The target is an archaeal type II toxin-antitoxin system toxin of the RelE/ParE family.

Target sequence: MPFEIIETETFAKRFESLDKREQAWVRKTVTKLAGNPFTGKPLHFEWFREKKFEDKRLYYLIYPELRKVLIAAFGDKKGQQRIIDTIIRNLDAYKTLAGMIQ

Starting nanobody, numbered sequentially along the chain: QVQLVESGGGLVQPGGSLRLSCAASGSTYPSLAMGWYRQAPGKQRELVAHITSSGSTKYADSVKGRFTISRDNAKNTVYLQMNSLKPEDTAVYYCNEIQIRPSLLGPGIITASISWGQGTQVTVSS

Predicted starting complex, target first:
């Protein structure tokens, strides 16, 4: 049973600004993550992972008990620490919204 | 451009009460929920309470029985009644609103946005 996908508005706006090649990669990757989200590289936690695309990274959270994946951000490696810090500041809020959506 | 304005914070003695308010304006998409979070110095922002558009509530274990969240849909305002306050409740309290909309990634995928207020200080000290 595939994982349900949720995205943040921050990621959604970033996605709209990507070129067509990047958008195609994101769509394909999100489809693969719905099937198995544990293929990405763990960052701070086993449920906080990244997928690489050239010099950029897709950042996502896994909620196994809910069978959901939250796509949180997309950005280059140079901005990685800021992205990670922002995601960590919002962990409770992201978990809360993931639990509300049915 | 959702704007959230918190009010009602202040200094109170242990055992006292405060009522926080948060008014939301500029909402463009359906609201899924509004909530209160808090952050003490050196700690992560944590959930205190949330209330969904249907009226369902959830509380952190540390505040159950002492805090009550409520919502006035006509005013787009959420309230947090805080009773029996303790020094460990000292923090900046932030209001948020969660909105949802359909995603461009594909059918059945939801975009969620979280809007935050600037926070209101609550200090519980004798």
């Amino acid at each position: 049973m595939p994982f349900e996908i949720i995205e943040t508005e921050t990621f959604a706006k970033r996605f709209e600004s990507l070129d067509k090649r990047e958008q195609a990669w994101v769509r394909k990757t999100v489809t693969k993550l719905a099937g198995n989200p544990f293929t990405g590289k763990p960052l701070h936690f086993e449920w906080f992972r990244e997928k690489k695309f050239e010099d950029k990274r897709l950042y996502y959270l896994i909620y196994p008990e809910l069978r959901k994946v939250l796509i949180a951000a997309f950005g280059d490696k140079k901005g990685q620490q800021r992205i990670i810090d922002t995601i960590i500041r919002n962990l409770d809020a992201y978990k809360t919204l993931a639990g509300m959506i049915q | 451009q959702v704007q959230l304005v918190e009010s009602g914070g202040g200094l109170v003695q242990p055992g006292g009460s405060l009522r926080l308010s948060c008014a939301a304006s500029g909402s463009t998409y359906p609201s899924l929920a509004m909530g209160w979070y808090r952050q003490a110095p050196g700690k992560q922002r944590e959930l205190v309470a949330h209330i969904t558009s249907s009226g369902s509530t959830k509380y952190a274990d540390s505040v159950k029985g002492r805090f009550t969240i409520s919502r006035d849909n006509a005013k787009n305002t959420v309230y947090l009644q805080m009773n029996s306050l303790k020094p460990e409740d000292t923090a900046v309290y932030y209001c948020n609103e969660i909105q949802i909309r359909p995603s461009l990634l594909g059918p059945g995928i939801i975009t969620a946005s979280i809007s935050w207020g600037q926070g209101t200080q609550v200090t519980v000290s004798s």

Every structure and binding effect described here is predicted, not measured.

Problem: How does the starting nanobody respond to changing asparagine 96 to aspartate, serine 103 to aspartate and threonine 111 to isoleucine, all in CDR3?

Solution: The mutant scores far below the start, and no reliable pose emerges. Ser103 and Thr111 originally hydrogen-bond to target Glu7, whereas Asn96 has no stable contact. Aspartate may repel that glutamate, and isoleucine's side chain cannot hydrogen-bond to it.

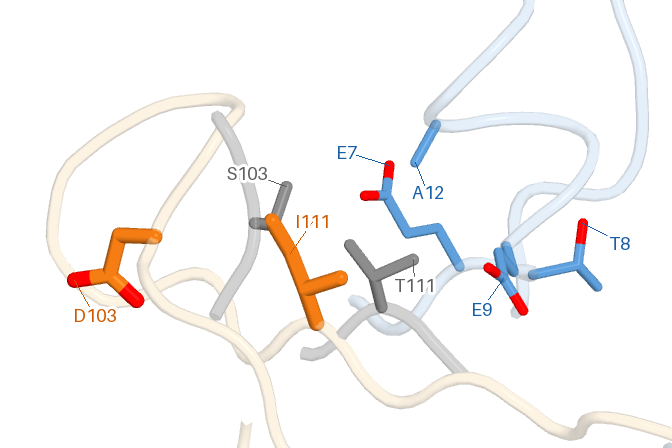
Threonine 111 to isoleucine and serine 103 to aspartate near target Glu7 and Glu9, with old side chains gray, new ones orange and target residues blue. Here and below, any dashes link polar atoms that lie close in one sampled model; the text goes by what most predictions agree on, which may be fewer bonds.

Problem: What follows from changing glycine 106 to tryptophan and isoleucine 110 to tyrosine in CDR3?

Solution: Predicted affinity rises, and this mutant becomes the parent sequence. Gly106 only grazes target Arg27, but tryptophan's broad ring lies against Arg27 and Val30 on a target helix. Tyr110 keeps isoleucine's contacts. The added packing plausibly outweighs binder Leu104's lost contacts with target Glu16 and Arg27.

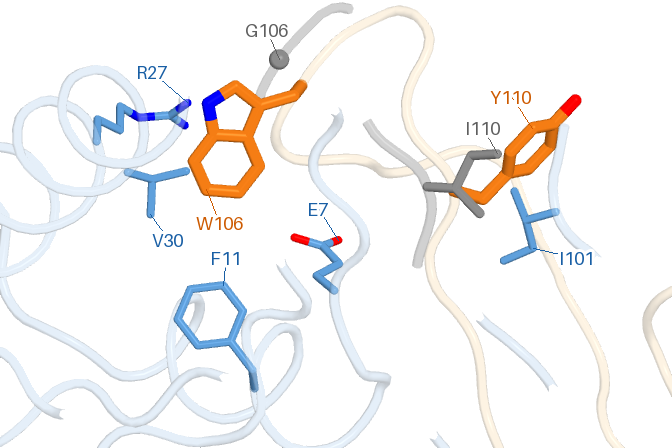
Isoleucine 110 to tyrosine and glycine 106 to tryptophan near target Arg27, Val30 and Ile101.

Problem: What if CDR3 tyrosine 110 returns to isoleucine and isoleucine 114 changes to leucine?

Solution: The mutant scores above the parent sequence and replaces it. Position 110 keeps its backbone pairing with target Glu7 and its contact with Ile101. Leu114 still meets Ala93, Tyr94 and Leu97 on the target's C-terminal helix and adds Asn90, suggesting that its branching fits better.

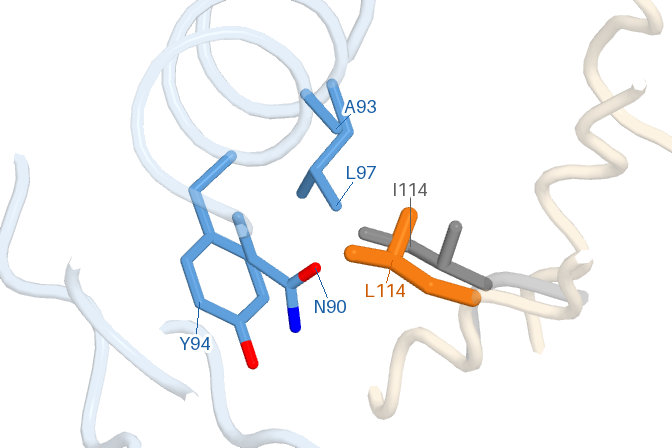
Isoleucine 114 to leucine beside target Asn90, Ala93, Tyr94 and Leu97.

Problem: How do the CDR3 mutations isoleucine 98 to leucine, threonine 111 to asparagine and serine 113 to asparagine fare?

Solution: Predicted affinity falls. Leu98 preserves contact with target Leu97, Asn111 trades packing for a hydrogen bond at target Glu9, and Asn113 touches Glu9 more fully. However, binder Leu114 loses target Leu97, a hydrophobic contact the polar gains may not repay.

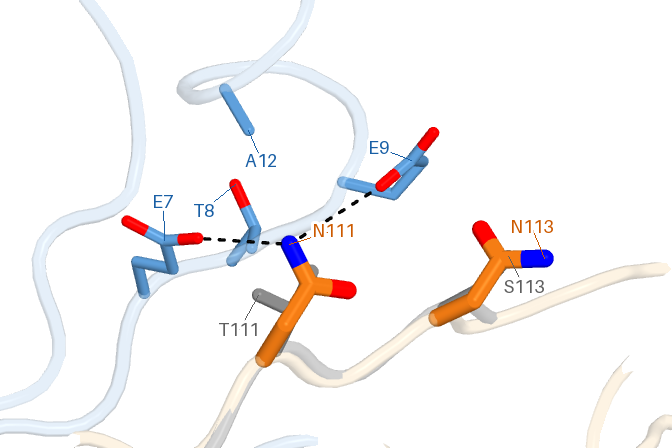
Threonine 111 to asparagine and serine 113 to asparagine near target Glu7 and Glu9.

Problem: What is the effect of tryptophan 106 to leucine with leucine 114 to valine?

Solution: The mutant scores far below the parent sequence. Leu106 retains target Arg27 but loses Val30 and the hydrogen bond that Trp106 now makes to Glu7. Val114 reaches only target Tyr94. Both smaller side chains probably leave their sites underfilled.

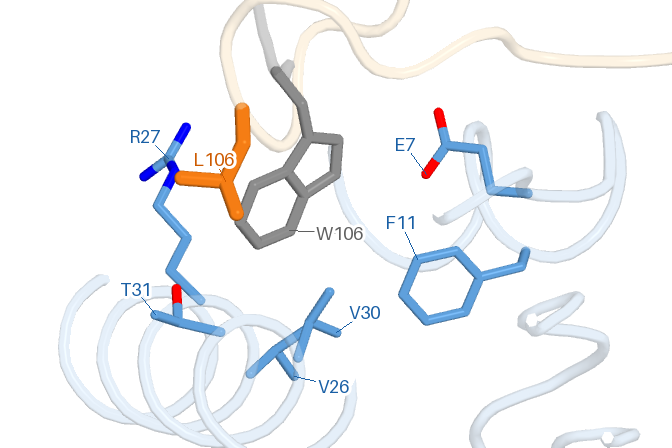
Tryptophan 106 to leucine near target Glu7, Arg27 and Val30.

Problem: What happens with serine 103 to alanine and leucine 114 to arginine?

Solution: Predicted affinity falls sharply, and the complex cannot be modelled reliably. Alanine lacks the hydroxyl that bonds to target Glu7, and arginine brings charge to a largely hydrophobic site. Either could be responsible.

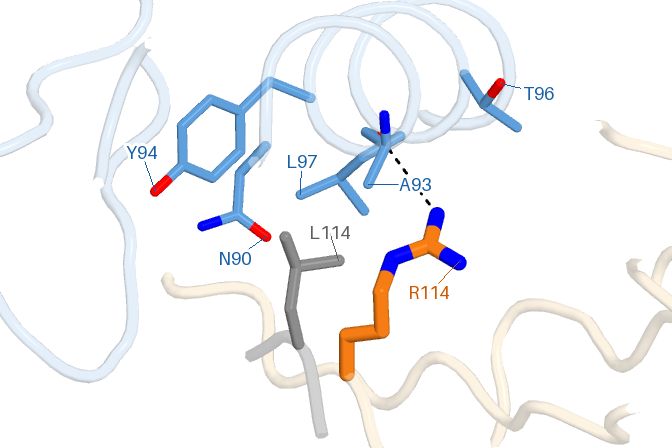
Leucine 114 to arginine beside target Ala93, Tyr94 and Leu97.

Problem: How does isoleucine 98 to leucine perform with tryptophan 106 to alanine?

Solution: This pair scores far below the parent sequence. Ala106 holds none of tryptophan's contacts, and Leu98 moves from target Leu97 to Met100. The pose shifts, with framework Tyr37 leaving target Asp92 and Ala93, which suggests that the large ring helps position the nanobody.

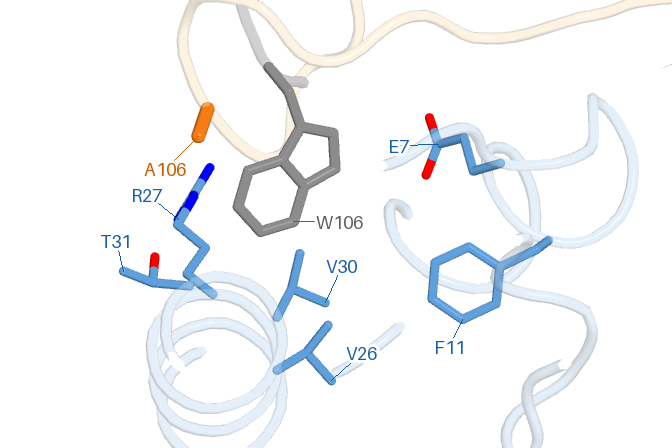
Tryptophan 106 to alanine near target Glu7, Arg27 and Val30.

Problem: What comes of serine 103 to threonine and leucine 114 to tyrosine?

Solution: Predicted affinity falls steeply. Thr103 keeps a hydroxyl, yet both it and binder Trp106 lose their hydrogen bonds to target Glu7. Tyr114 bonds to the backbone of target Ala93 but gives up Asn90 and Tyr94, so its ring may fit poorly.

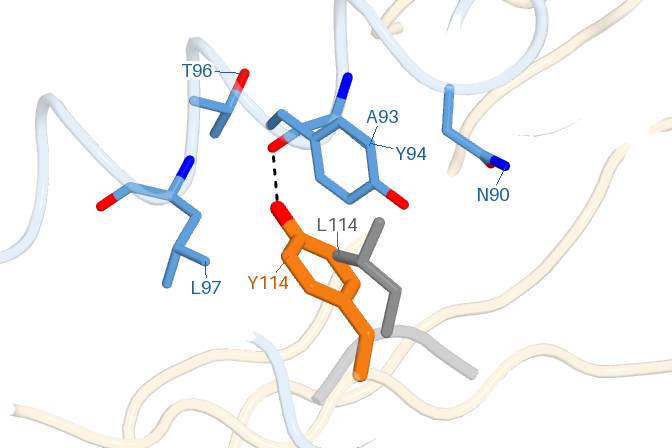
Leucine 114 to tyrosine beside target Asn90, Ala93, Tyr94 and Leu97.

Problem: How does serine 113 to histidine combine with leucine 114 to tyrosine?

Solution: The mutant lands far below the parent sequence. His113 hydrogen-bonds to target Glu9, which serine only brushes. Tyr114 again loses target Asn90 and Tyr94, while framework Tyr37 and Trp116 lose target Asp92 and Ala93, respectively. Tyrosine's bulk may disturb the seating on this helix.

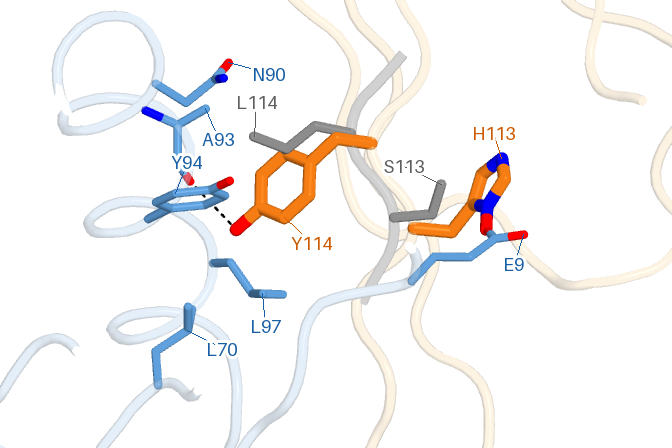
Leucine 114 to tyrosine and serine 113 to histidine near target Glu9, Ala93 and Leu97.

Problem: What about threonine 52 to serine in CDR2, with serine 103 to glycine and leucine 114 to tyrosine?

Solution: Predicted affinity falls a long way. Ser52 loses a faint contact with target Met100, and positions 103 and 106 lose their hydrogen bonds to target Glu7. Tyr114 retains target Tyr94 but still misses Asn90. Its recurrence in these poor mutants casts suspicion on it, without isolating its effect.

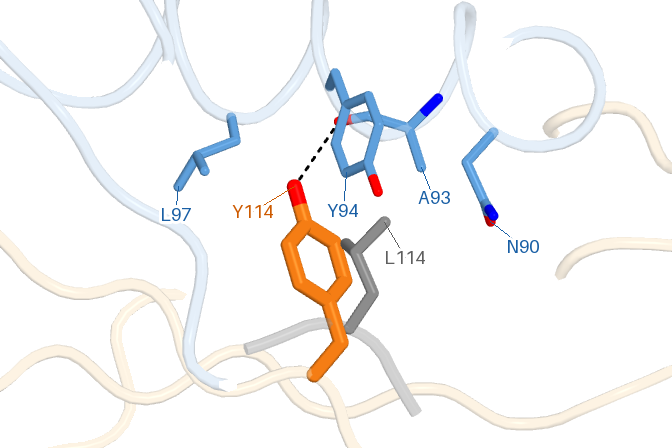
Leucine 114 to tyrosine beside target Asn90, Ala93, Tyr94 and Leu97.

Problem: What results from isoleucine 98 to alanine, leucine 105 to phenylalanine and isoleucine 109 to alanine in CDR3?

Solution: The mutant scores above the parent sequence, and all three mutations carry forward. Ala98 and Ala109 still touch target Leu97 and Ile5, respectively. Phe105 keeps target Ala12 and Phe15 and adds Glu16, though the backbone bond to Arg27 goes. Binder Trp106 gains packing against target Glu7, Phe11 and Phe15. Better seating of the loop may explain the gain, but no single mutation can be credited.

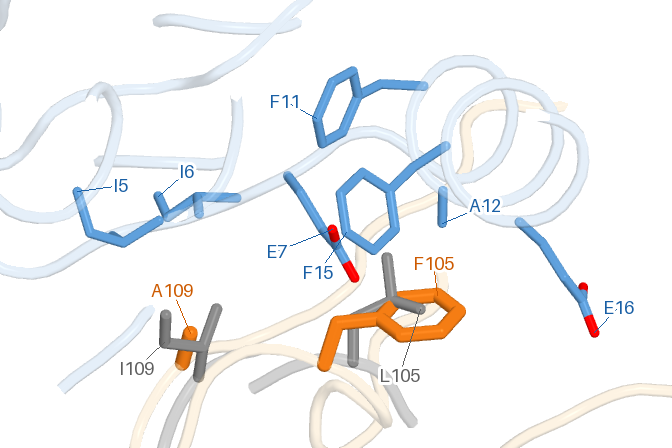
Leucine 105 to phenylalanine and isoleucine 109 to alanine near target Ile5, Ala12, Phe15 and Glu16.

Problem: How do serine 103 to arginine and phenylalanine 105 to tyrosine compare with the parent sequence?

Solution: They score far below it. Arg103 forms a salt bridge with target Glu7, and Tyr105 adds a hydrogen bond to target Glu16. Yet binder Trp106, Thr111 and Leu114 lose packing on target Glu7, Glu9 and Asn90, respectively. The new polar pairs may come at the expense of overall fit.

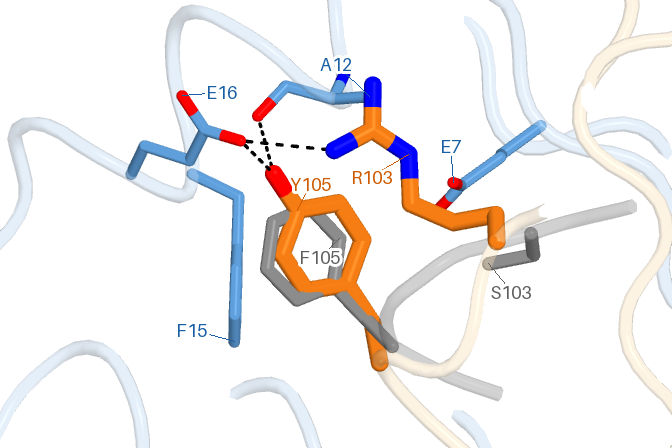
Phenylalanine 105 to tyrosine and serine 103 to arginine near target Glu7 and Glu16.

Problem: What do serine 103 to glycine and isoleucine 110 to leucine do?

Solution: Predicted affinity falls sharply. Leu110 preserves the backbone bonds to target Ile5 and Glu7 and the contact with Ile101. Gly103 loses the hydrogen bond to Glu7, and binder Trp106 leaves target Phe15, suggesting that serine helps hold the loop in place.

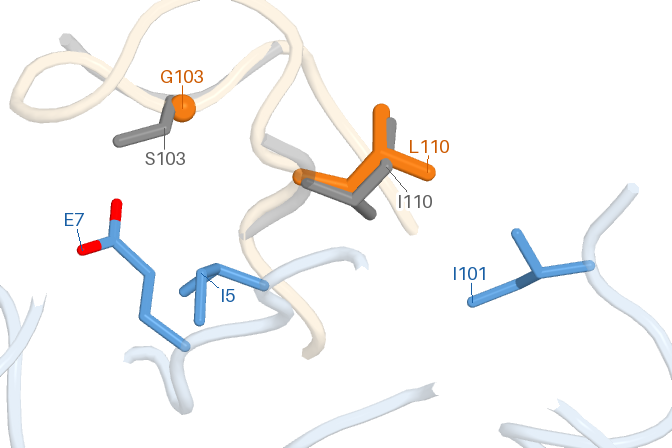
Isoleucine 110 to leucine and serine 103 to glycine near target Ile5, Glu7 and Ile101.

Problem: What is the outcome of isoleucine 100 to valine and alanine 112 to lysine in CDR3?

Solution: The mutant scores far below the parent sequence. Val100 no longer reaches target Ile101. Lys112 gains a salt bridge with target Glu4 but loses Leu97 and the backbone bond to Glu9. The pose shifts, pulling CDR1 off target Met100, probably because lysine cannot fit where alanine sits.

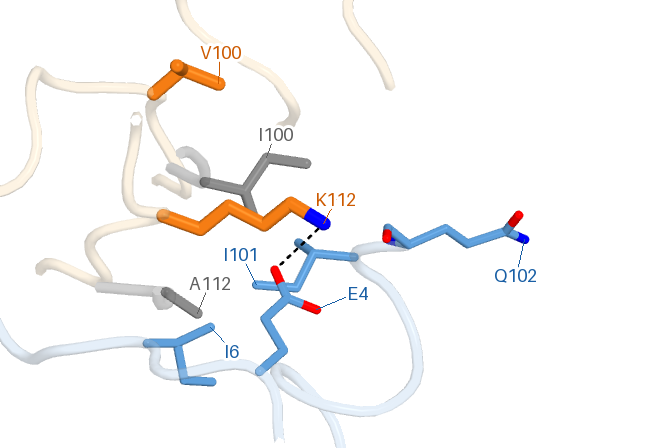
Alanine 112 to lysine and isoleucine 100 to valine near target Glu4, Ile6 and Ile101, with the old binder overlaid on the new pose.

Problem: How does a mutant with threonine 52 to methionine, tryptophan 106 to aspartate and isoleucine 110 to valine fare?

Solution: Predicted affinity falls. Met52 gains packing on target Met100, and Val110 exchanges target Ile101 for Ile6. Asp106 abandons tryptophan's packing and puts negative charge near target Glu7, a likely cost. The contacts do not clearly explain why this decline is milder than with other replacements of Trp106.

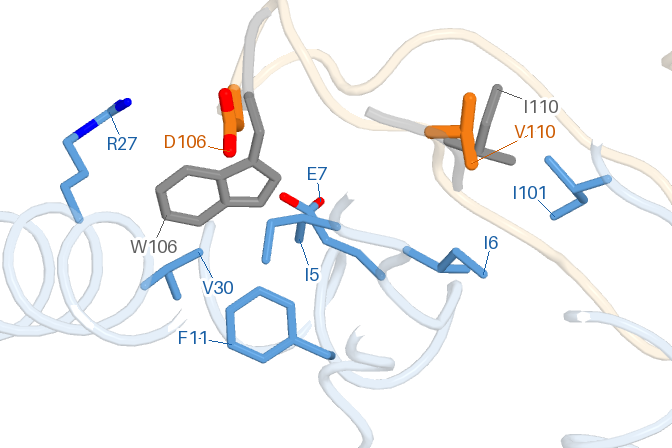
Tryptophan 106 to aspartate and isoleucine 110 to valine near target Glu7, Phe11, Val30 and Ile101.

Problem: What happens to CDR3 with leucine 104 to phenylalanine, phenylalanine 105 to leucine and tryptophan 106 to glycine?

Solution: The mutant scores far below the parent sequence. Phe104, replacing a leucine that skims target Glu7, gains a backbone bond to Arg27. Leu105 moves toward target Glu7 and Phe11, while Gly106 makes no lasting contact. Leucine apparently covers only part of the surface that tryptophan vacates.

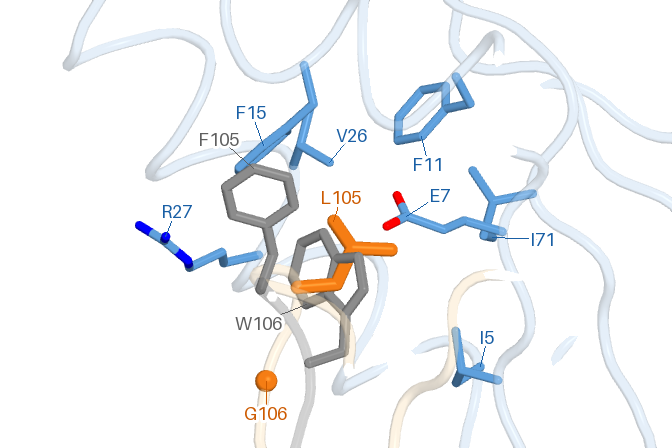
Phenylalanine 105 to leucine and tryptophan 106 to glycine near target Glu7, Phe11, Phe15 and Arg27.

Problem: What is the effect of phenylalanine 105 to asparagine with isoleucine 110 to valine?

Solution: Predicted affinity is essentially unchanged, and the parent sequence stays. Asn105 loses target Ala12 and Glu16 but keeps Phe15 and hydrogen-bonds to Glu7. Val110 retains its backbone pairing and again trades target Ile101 for Ile6. These exchanges may balance, so a ring at 105 seems dispensable.

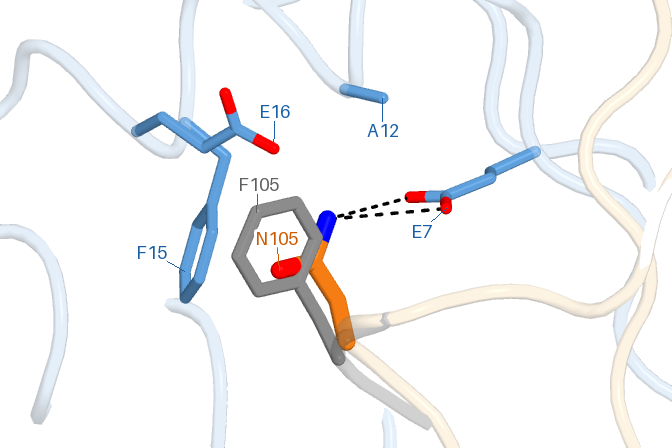
Phenylalanine 105 to asparagine near target Glu7, Ala12, Phe15 and Glu16.

The best design carries Ala98, Phe105, Trp106, Ala109 and Leu114. It scores far above the start, with a confidently predicted interface.

Final sequence: QVQLVESGGGLVQPGGSLRLSCAASGSTYPSLAMGWYRQAPGKQRELVAHITSSGSTKYADSVKGRFTISRDNAKNTVYLQMNSLKPEDTAVYYCNEAQIRPSLFWPGAITASLSWGQGTQVTVSS

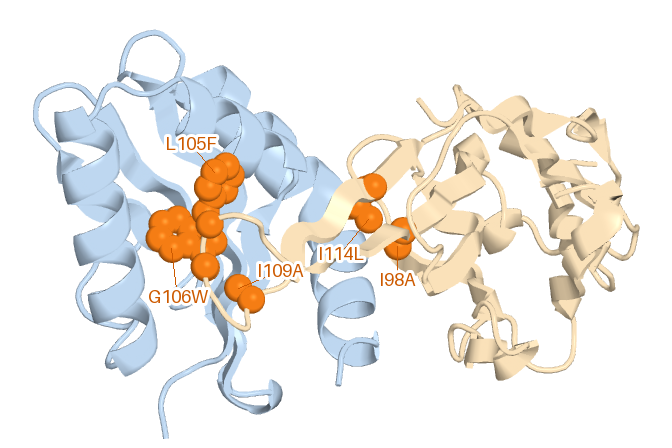
The final complex, with the target pale blue, the binder pale orange and side chains that differ from the start as orange spheres.

The predictions favor a CDR3 that pairs its backbone with the target's Ile5 to Glu9 segment and packs against the neighboring helices. At binder position 106 they favor tryptophan, which covers target Phe11, Phe15, Val26, Arg27 and Val30 while hydrogen-bonding to Glu7. At 114 they favor leucine against target Asn90, Ala93, Tyr94 and Leu97, with CDR1 and CDR2 meeting Met100 further along that helix.

Small hydroxyl side chains at binder 103 and 111 suit target Glu7, and alanine suits the paired backbone at 112. Binder positions 105 and 110 allow some variety, and alanine suffices at 98 and 109. Because the mutations come in groups, these preferences are inferences. The predictions argue against replacing Ser103 or Trp106, placing acids beside target Glu7, enlarging Ala112, or putting valine, tyrosine or arginine at 114. New hydrogen bonds and salt bridges do not raise predicted affinity here when they accompany lost packing.